# A helical minibinder against a Bacteroidota TNFR-Cys domain-containing protein

The starting design is a 67-residue minibinder that lays its second and third helices against a TNFR-Cys domain-containing protein from Bacteroidota, on a surface made mostly of loops. All structures and outcomes here are a model's predictions of binding, computed rather than measured.

Target sequence: MKNFKIFLMVIALAATVATNYGCGDDEDVTTCSDGIQNGDETGVDCGGSSCAACPTCSDGVQNGDETGVDCGGSCTACPTCDDGIQNGDEEGVDCGGTNCPVCLVGLQGTKWQSSGDNVATLLAGPPFNVDSIYVEFEELTYHVEQFSGGVKIDLDGSYSQTESGTGNIWDITLMQSSPSALTAVGIYEISADGNILTYEVVQTEPDIGATPPTATDGFGSTNGGALSDWNVQTYEKVE

Starting binder sequence: DKAFEEFLKKQREEMGDEFDKEEQDLMRDIFKIVKRLREQGYSEEEIEDFLDYLREELKKKRKKRKQ

Predicted complex (target, then binder):
Amino acid sequence: MKNFKIFLMVIALAATVATNYGCGDDEDVTTCSDGIQNGDETGVDCGGSSCAACPTCSDGVQNGDETGVDCGGSCTACPTCDDGIQNGDEEGVDCGGTNCPVCLVGLQGTKWQSSGDNVATLLAGPPFNVDSIYVEFEELTYHVEQFSGGVKIDLDGSYSQTESGTGNIWDITLMQSSPSALTAVGIYEISADGNILTYEVVQTEPDIGATPPTATDGFGSTNGGALSDWNVQTYEKVE
Amino acid sequence: DKAFEEFLKKQREEMGDEFDKEEQDLMRDIFKIVKRLREQGYSEEEIEDFLDYLREELKKKRKKRKQ
Repeated sequence: MKNFKIFLMVIALAATVATNYGCGDDEDVTTCSDGIQNGDETGVDCGGSSCAACPTCSDGVQNGDETGVDCGGSCTACPTCDDGIQNGDEEGVDCGGTNCPVCLVGLQGTKWQSSGDNVATLLAGPPFNVDSIYVEFEELTYHVEQFSGGVKIDLDGSYSQTESGTGNIWDITLMQSSPSALTAVGIYEISADGNILTYEVVQTEPDIGATPPTATDGFGSTNGGALSDWNVQTYEKVE
Repeated sequence: DKAFEEFLKKQREEMGDEFDKEEQDLMRDIFKIVKRLREQGYSEEEIEDFLDYLREELKKKRKKRKQ
């Protein structure tokens, strides 16, 4: 029994490398007084005759007039990581900086479902007979549940992504580890309302003789456009 | 390739002048995929089903263009 039949079922899906987003360094420091710490203070630069009681704005403890750990009161305002407003040292709305979760970009943290006419032509018919594909993306990894003729196939791997500089299209590389190792390369775009994922990839390792689509040439550009839209996957967002 | 030429002959018989160069180039690339399918152990029956399926998808595309 040859294990290579799984090979072509992943033309539309694939593997990753980590992307690093969300590094920022804003600081708001209020220093008050002469840099002296005494016995009842929990930090340097607070207390004294002209300053509020030390909320020690960097000691990891809520104290003084702080309304949160190391924020509020005489300190910079507490970032609110769930109010829909970018504040504090956040790098995006409700994410990033020292007090909020990492900002997720592109596919990170998203879940998608493809079925019916959304399944790429090359996958929907024999010999692959793909009925539906569910995929979830974590920060660095993905998990796929592909259903073909009522049989579930689980695909797992890692991925990397980069904005292409062409419109809202991203470049993506996928490195599948299970059920077998392969690499796929291509492009994707998430619609402006966030609800539709357009996706086109080809396996590049092991080499199957296909040329990946490019952001410059757009969707349908597998093999320089020779396959038309037959390699384009469409997904709908899953909550 | 002899199998590819037979496929082209069959397509011309069904579609005549409507089987243009762009669609012939599409099918030529599909035959490259077919070679990989064989290397991966797909049977000739599975490959014939694949090609029959794609032939029908080509017909659907042409109907939409005429509407």

Helix 2 rests on the target's Ala226, Leu227 and Trp230, and reaches Ile208 and Phe128 farther along. Helix 3 covers the target's Thr121, Leu122 and Gly125 to Pro127, while the binder's Tyr42, in the connecting loop, meets target Lys5 and Pro127. Throughout, residues numbered 25 to 61 are the binder's, and all others are the target's. Each design is made from the running best and compared with it.

## The Trp230 patch and the Thr121 to Pro127 stretch

The first edit is Leu26Met, in helix 2, where the leucine packs against target Leu227 and Trp230. Predicted affinity rises, and this design becomes the running best. Methionine keeps both partners. Elsewhere, Asp29 gains target Asn223 and Leu37 gains Pro127, while Met27 and Ile30 ease off Trp230 and Arg36 loses its hydrogen bond to the Ile208 backbone. The flexible side chain may let the helix settle differently, but these mixed changes give no clear reason for the gain.

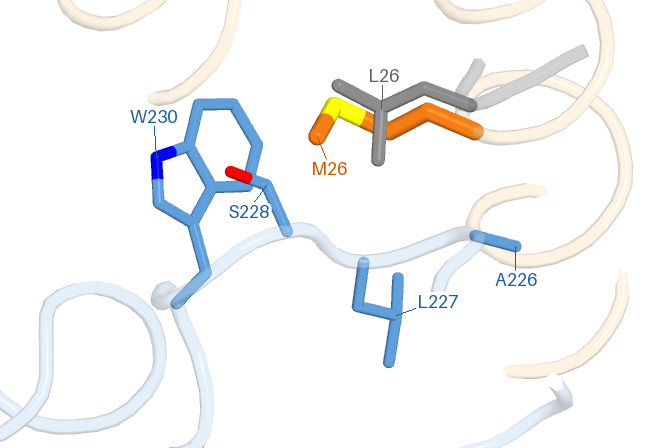
Leu26Met beside target Ala226, Leu227, Ser228 and Trp230, with the old side chain gray, the new one orange and target residues blue. Each close-up shows one of several predicted models, with close polar atoms joined by dashes; some don't hold up in repeat predictions, and the text doesn't count them.

In helix 3, Tyr53Phe removes the hydroxyl from a tyrosine that lies on target Thr121, Gly125 and Pro126 and hydrogen-bonds to the Thr121 backbone. The edit is expected to reduce affinity, so tyrosine stays. Phenylalanine covers the same residues but cannot make the hydrogen bond, which is probably what it costs.

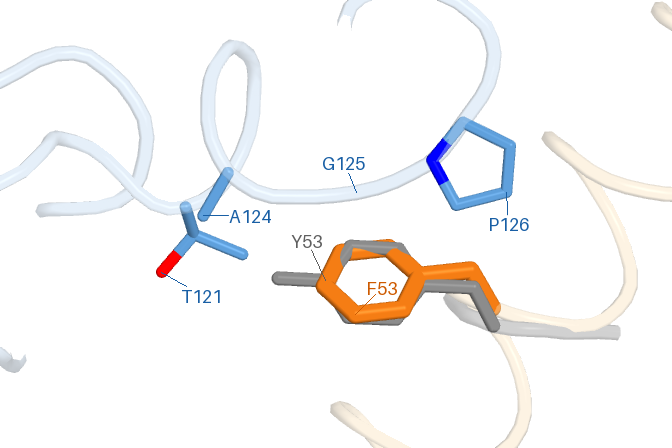
Tyr53Phe with target Thr121, Ala124, Gly125 and Pro126.

Tyr53Glu replaces that same ring and hydroxyl with a carboxylate. Predicted affinity falls sharply, and the design is set aside. The model cannot place this binder reliably, so there are no new contacts to read. Presumably glutamate gives up both the flat surface against Gly125 and Pro126 and the hydrogen-bond donor, while bringing charge to a largely nonpolar spot.

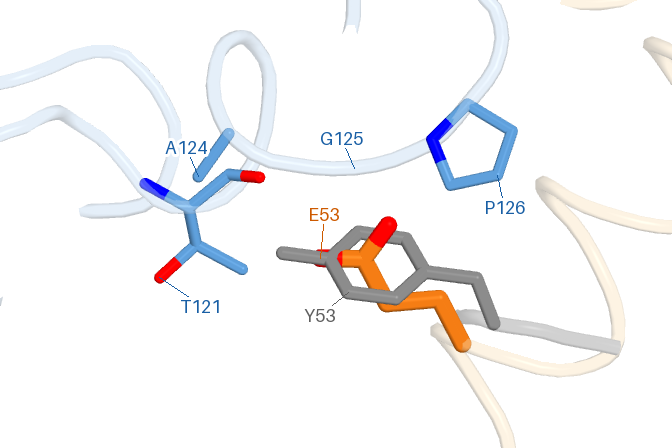
Tyr53Glu with target Thr121, Ala124, Gly125 and Pro126.

## Around Ala226, Trp230 and Leu122

Asp25Leu changes a helix 2 residue that only grazes target Ala226. Predicted affinity holds steady, and the running best keeps aspartate. Leucine makes the same glancing contact, and Leu54 slips off target Leu122. Position 25 seems too peripheral for a hydrophobic side chain to bury much surface.

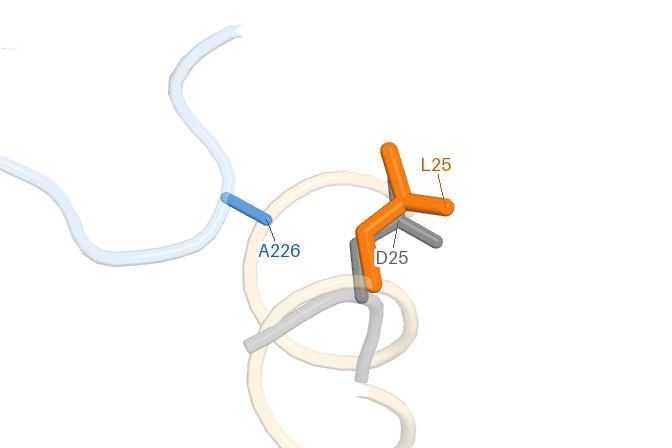
Asp25Leu near target Ala226.

Leu58Gly strips the side chain from a helix 3 leucine that leans on target Trp230. There is no appreciable change in predicted affinity, and leucine is retained. Glycine scarcely reaches the tryptophan, so this contact looks dispensable, perhaps because Met26 also covers that ring.

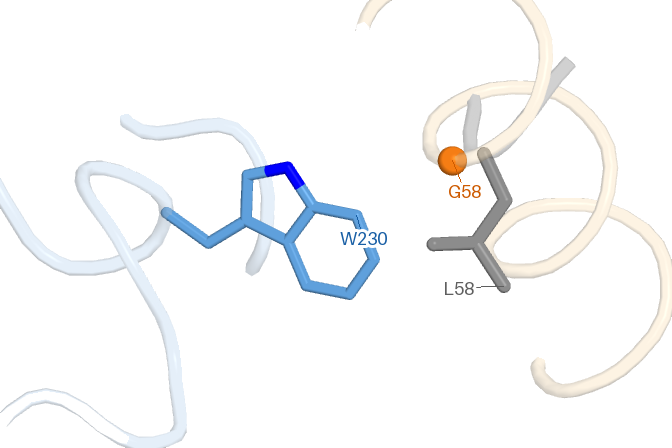
Leu58Gly near target Trp230.

Phe50Met alters a helix 3 residue seated among target Leu122, Pro126 and Pro127. Predicted affinity stays about level, so the edit is not carried forward. Methionine keeps the prolines but loses Leu122, and the binder shifts. Met26, Ile30 and Ile33 pick up target Ala226, Leu227 and Ala210 respectively, as Asp29 leaves Leu227 and Leu37 leaves Pro127. The rearrangement may compensate for the missing ring.

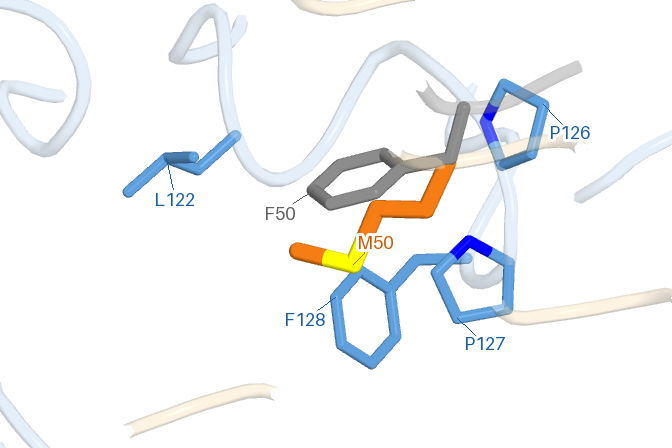
Phe50Met with target Leu122, Pro126, Pro127 and Phe128.

## The Ile208 loop and the acidic residues of helix 3

Lys32Ile, in helix 2, replaces a lysine that just brushes target Gly209. This is expected to enhance affinity, and the design takes over as the running best, with Met26 and Ile32. The isoleucine itself touches target Ile208 only lightly, so direct packing explains little. A nonpolar side chain may simply be a better neighbor for this loop than a charged one.

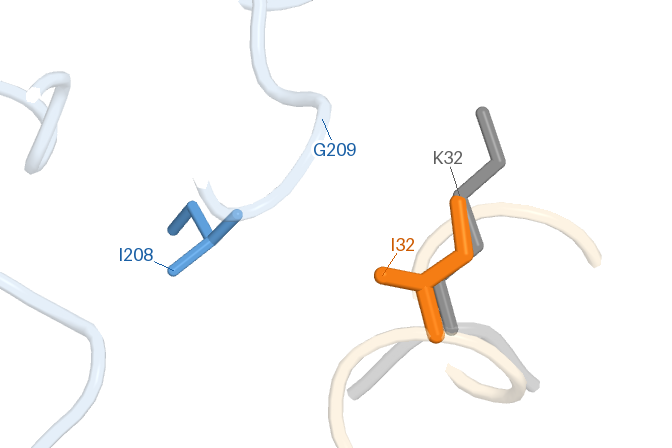
Lys32Ile beside target Ile208 and Gly209.

Ile32Val then trims a carbon from the side chain skimming Ile208. Predicted affinity is essentially unchanged, and isoleucine remains. Valine makes the same light contact, although Gln40 loses its packing on target Ile6. Nonpolar character appears to matter more here than exact length.

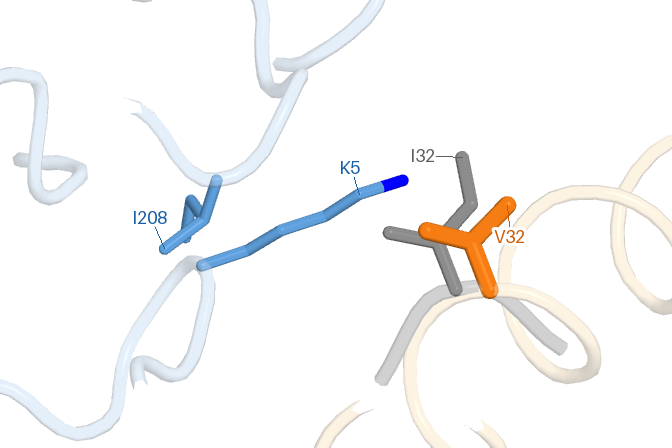
Ile32Val with target Lys5 and Ile208.

Glu46Asp shortens a helix 3 glutamate that, in the running best, forms a salt bridge with target Lys2. The prediction for affinity hardly moves, and glutamate is kept. Aspartate lies against Pro127 instead of pairing with the lysine, while Tyr42 gains Phe128 and Gln40 loses Ile6. Either the salt bridge is worth little, as exposed ones often are, or the new packing offsets its loss.

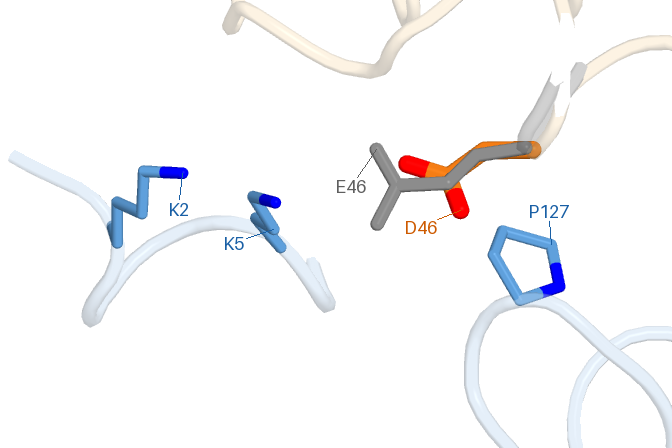
Glu46Asp with target Lys2, Lys5 and Pro127.

Asp52Glu lengthens a helix 3 aspartate that has no consistent partner on the target. Predicted affinity falls, and the edit is dropped. Glutamate finds no partner either, yet Met26 loses Leu227, Gln40 loses Ile6 and Leu54 loses Leu122. The effect looks indirect, and the contacts do not show how it arises.

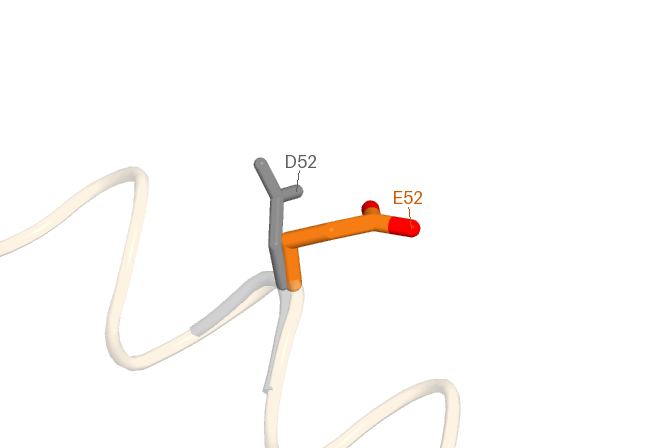
Asp52Glu, with no target residue close enough to be drawn.

## From Asn223 and Leu227 across to Phe128

Asp29Ser changes a helix 2 aspartate that hydrogen-bonds to target Asn223 and packs against both it and Leu227. Predicted affinity rises, so Ser29 joins Met26 and Ile32 in the running best. Serine preserves the hydrogen bond and the Leu227 contact. The gain comes even though Gln40 loses Ile6, Leu58 loses Trp230 and Lys61 loses its hydrogen bond to target Ser228. A small neutral hydroxyl plausibly does the polar job without the cost of stripping water from a carboxylate beside a leucine.

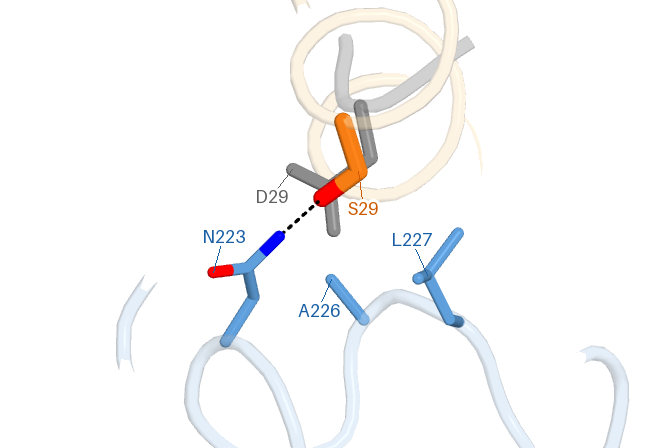
Asp29Ser with target Asn223, Ala226 and Leu227.

Met26Leu restores the original residue where methionine sits on target Leu227 and Trp230. Predicted affinity is about the same, and methionine stays. Leucine reaches both residues, and Lys61 regains its bond to Ser228. Methionine's earlier advantage therefore seems to depend on the surrounding sequence, and with Ile32 and Ser29 present either side chain serves.

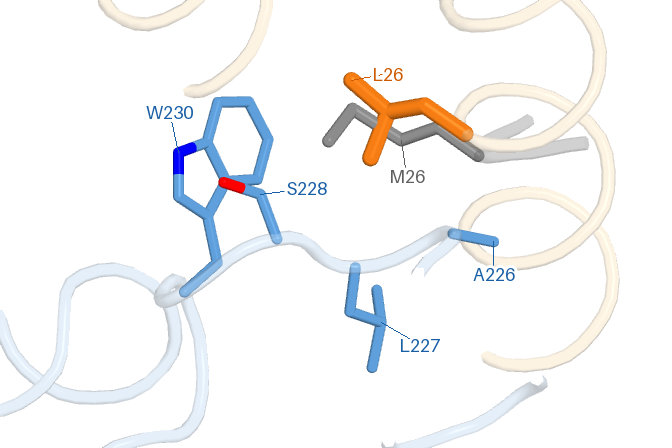
Met26Leu with target Ala226, Leu227, Ser228 and Trp230.

Leu37Phe enlarges a helix 2 residue that rests on target Phe128. It leaves predicted affinity much as it was and is not adopted. The ring keeps Phe128 and extends to Pro127, so there is apparently room for it, but the added contact brings no evident benefit.

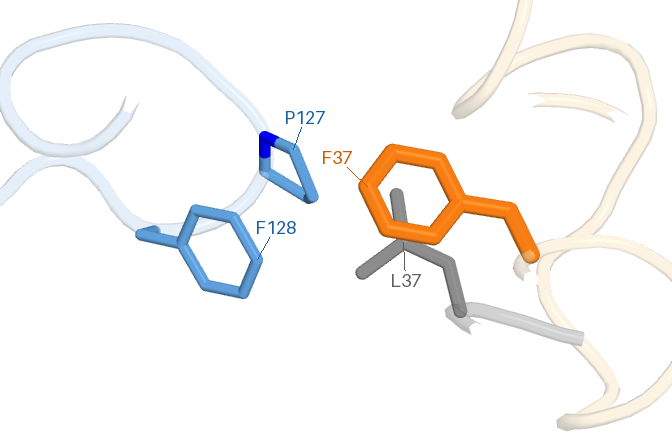
Leu37Phe with target Pro127 and Phe128.

Leu54Trp puts an indole in place of the helix 3 leucine that spans target Leu122 and Trp230. The substitution is expected to reduce affinity, and the running best is unchanged. Tryptophan holds Trp230 but loses Leu122, and the binder moves, bringing Arg36 onto target Phe7 and Leu37 onto Pro127. The indole is probably too bulky for the space that leucine fills.

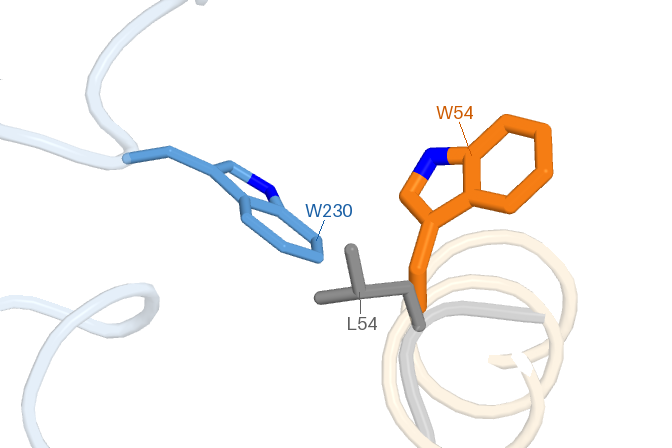
Leu54Trp near target Trp230, with the old binder laid onto the new pose.

Ile30Ala cuts back a helix 2 isoleucine that at this stage makes only marginal contact with target Trp230. Predicted affinity falls steeply, so isoleucine is kept. Alanine just grazes Leu227, while Ser29 gains packing on Asn223, Leu37 reaches Pro127 and Lys61 bonds to Ser228. These contacts do not account for so large a loss. One possibility is that Ile30 supports the binder's own helix packing and holds its neighbors in position.

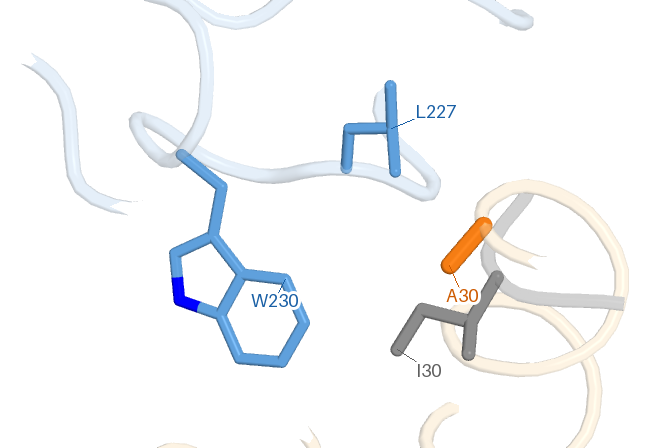
Ile30Ala with target Leu227 and Trp230.

## The backbone of Ile208

Arg36Asn replaces a helix 2 arginine that, in the running best, packs on target Ile208 without hydrogen-bonding to it. The edit is expected to enhance affinity and is carried into the running best. Asparagine keeps the packing and adds a hydrogen bond to the Ile208 backbone. Tyr42 also comes to rest on target Lys2, and Glu46 forms a salt bridge with that lysine. Arginine made a backbone bond here in the starting design, but a short amide may hold one more readily, with less flexibility to give up.

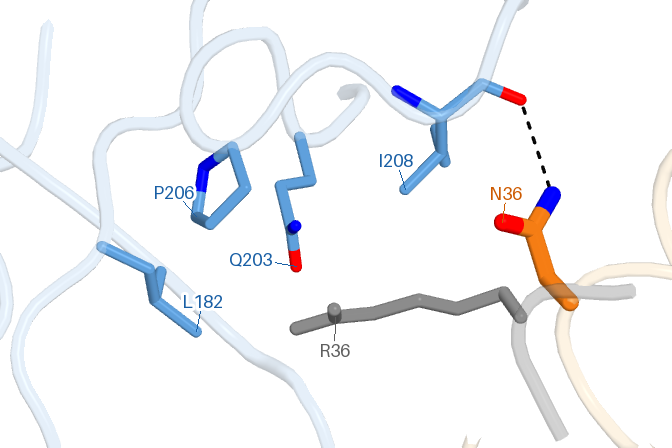
Arg36Asn with target Leu182, Gln203, Pro206 and Ile208.

One helical turn away, Ile32Gln changes the isoleucine, which now packs on target Gly209. Predicted affinity falls by a wide margin, and the edit is discarded. Glutamine hydrogen-bonds to the Ile208 backbone but gives up the Gly209 packing. Leu37 gains Pro127 and Leu58 gains Trp230, while Leu54 loses Leu122. Taken with lysine and valine, this suggests that position 32 suits a compact nonpolar residue, and that another bond to a backbone already engaged by Asn36 is a poor trade.

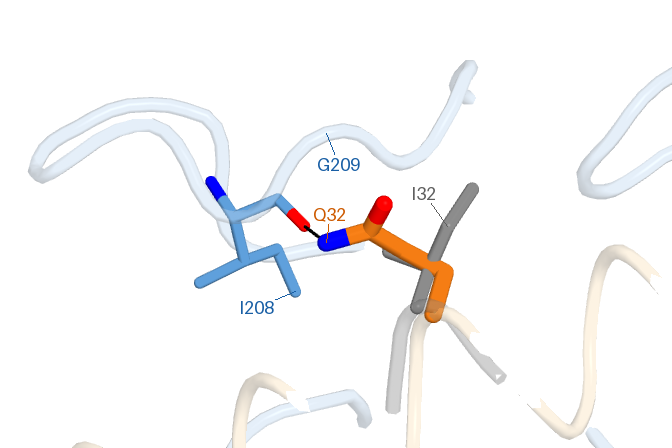
Ile32Gln beside target Ile208 and Gly209.

## The complete interface

The best design overall is Leu26Met/Asp29Ser/Lys32Ile/Arg36Asn. Its predicted affinity is far above that of the start, and its interface is modelled with confidence. All four edits lie in helix 2.

Final binder sequence: DKAFEEFLKKQREEMGDEFDKEEQDMMRSIFIIVKNLREQGYSEEEIEDFLDYLREELKKKRKKRKQ

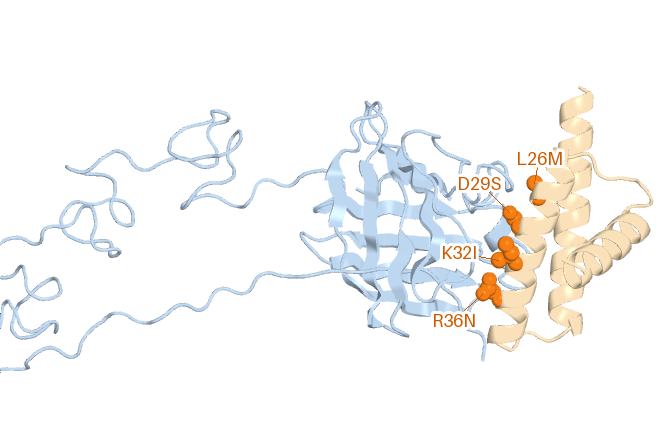
The whole final complex, with the target pale blue, the binder pale orange and side chains that differ from the start as orange spheres.

## What this target wants

The predictions favor a nonpolar binder face over the target's Leu122, Pro126, Pro127, Phe128, Leu227 and Trp230. They accept methionine or leucine at binder position 26, leucine or phenylalanine at 37, and phenylalanine or methionine at 50, and they prefer isoleucine to alanine at 30 and leucine to tryptophan at 54. Ile33 also lies on this face, though it is never varied. Beside target Ile208 and Gly209, they favor isoleucine or valine at 32.

For hydrogen bonds, they favor neutral side chains: Tyr53 to the Thr121 backbone, with its ring on Gly125 and Pro126, Ser29 to Asn223, and Asn36 to the Ile208 backbone. The single edits at 25, 46 and 58 make little predicted difference.

The changes to avoid, by these predictions, are above all glutamate at 53, alanine at 30 and glutamine at 32. Removing the Tyr53 hydroxyl, crowding position 54 and lengthening Asp52 to glutamate are also expected to reduce affinity, the last even though that residue has no steady contact with the target.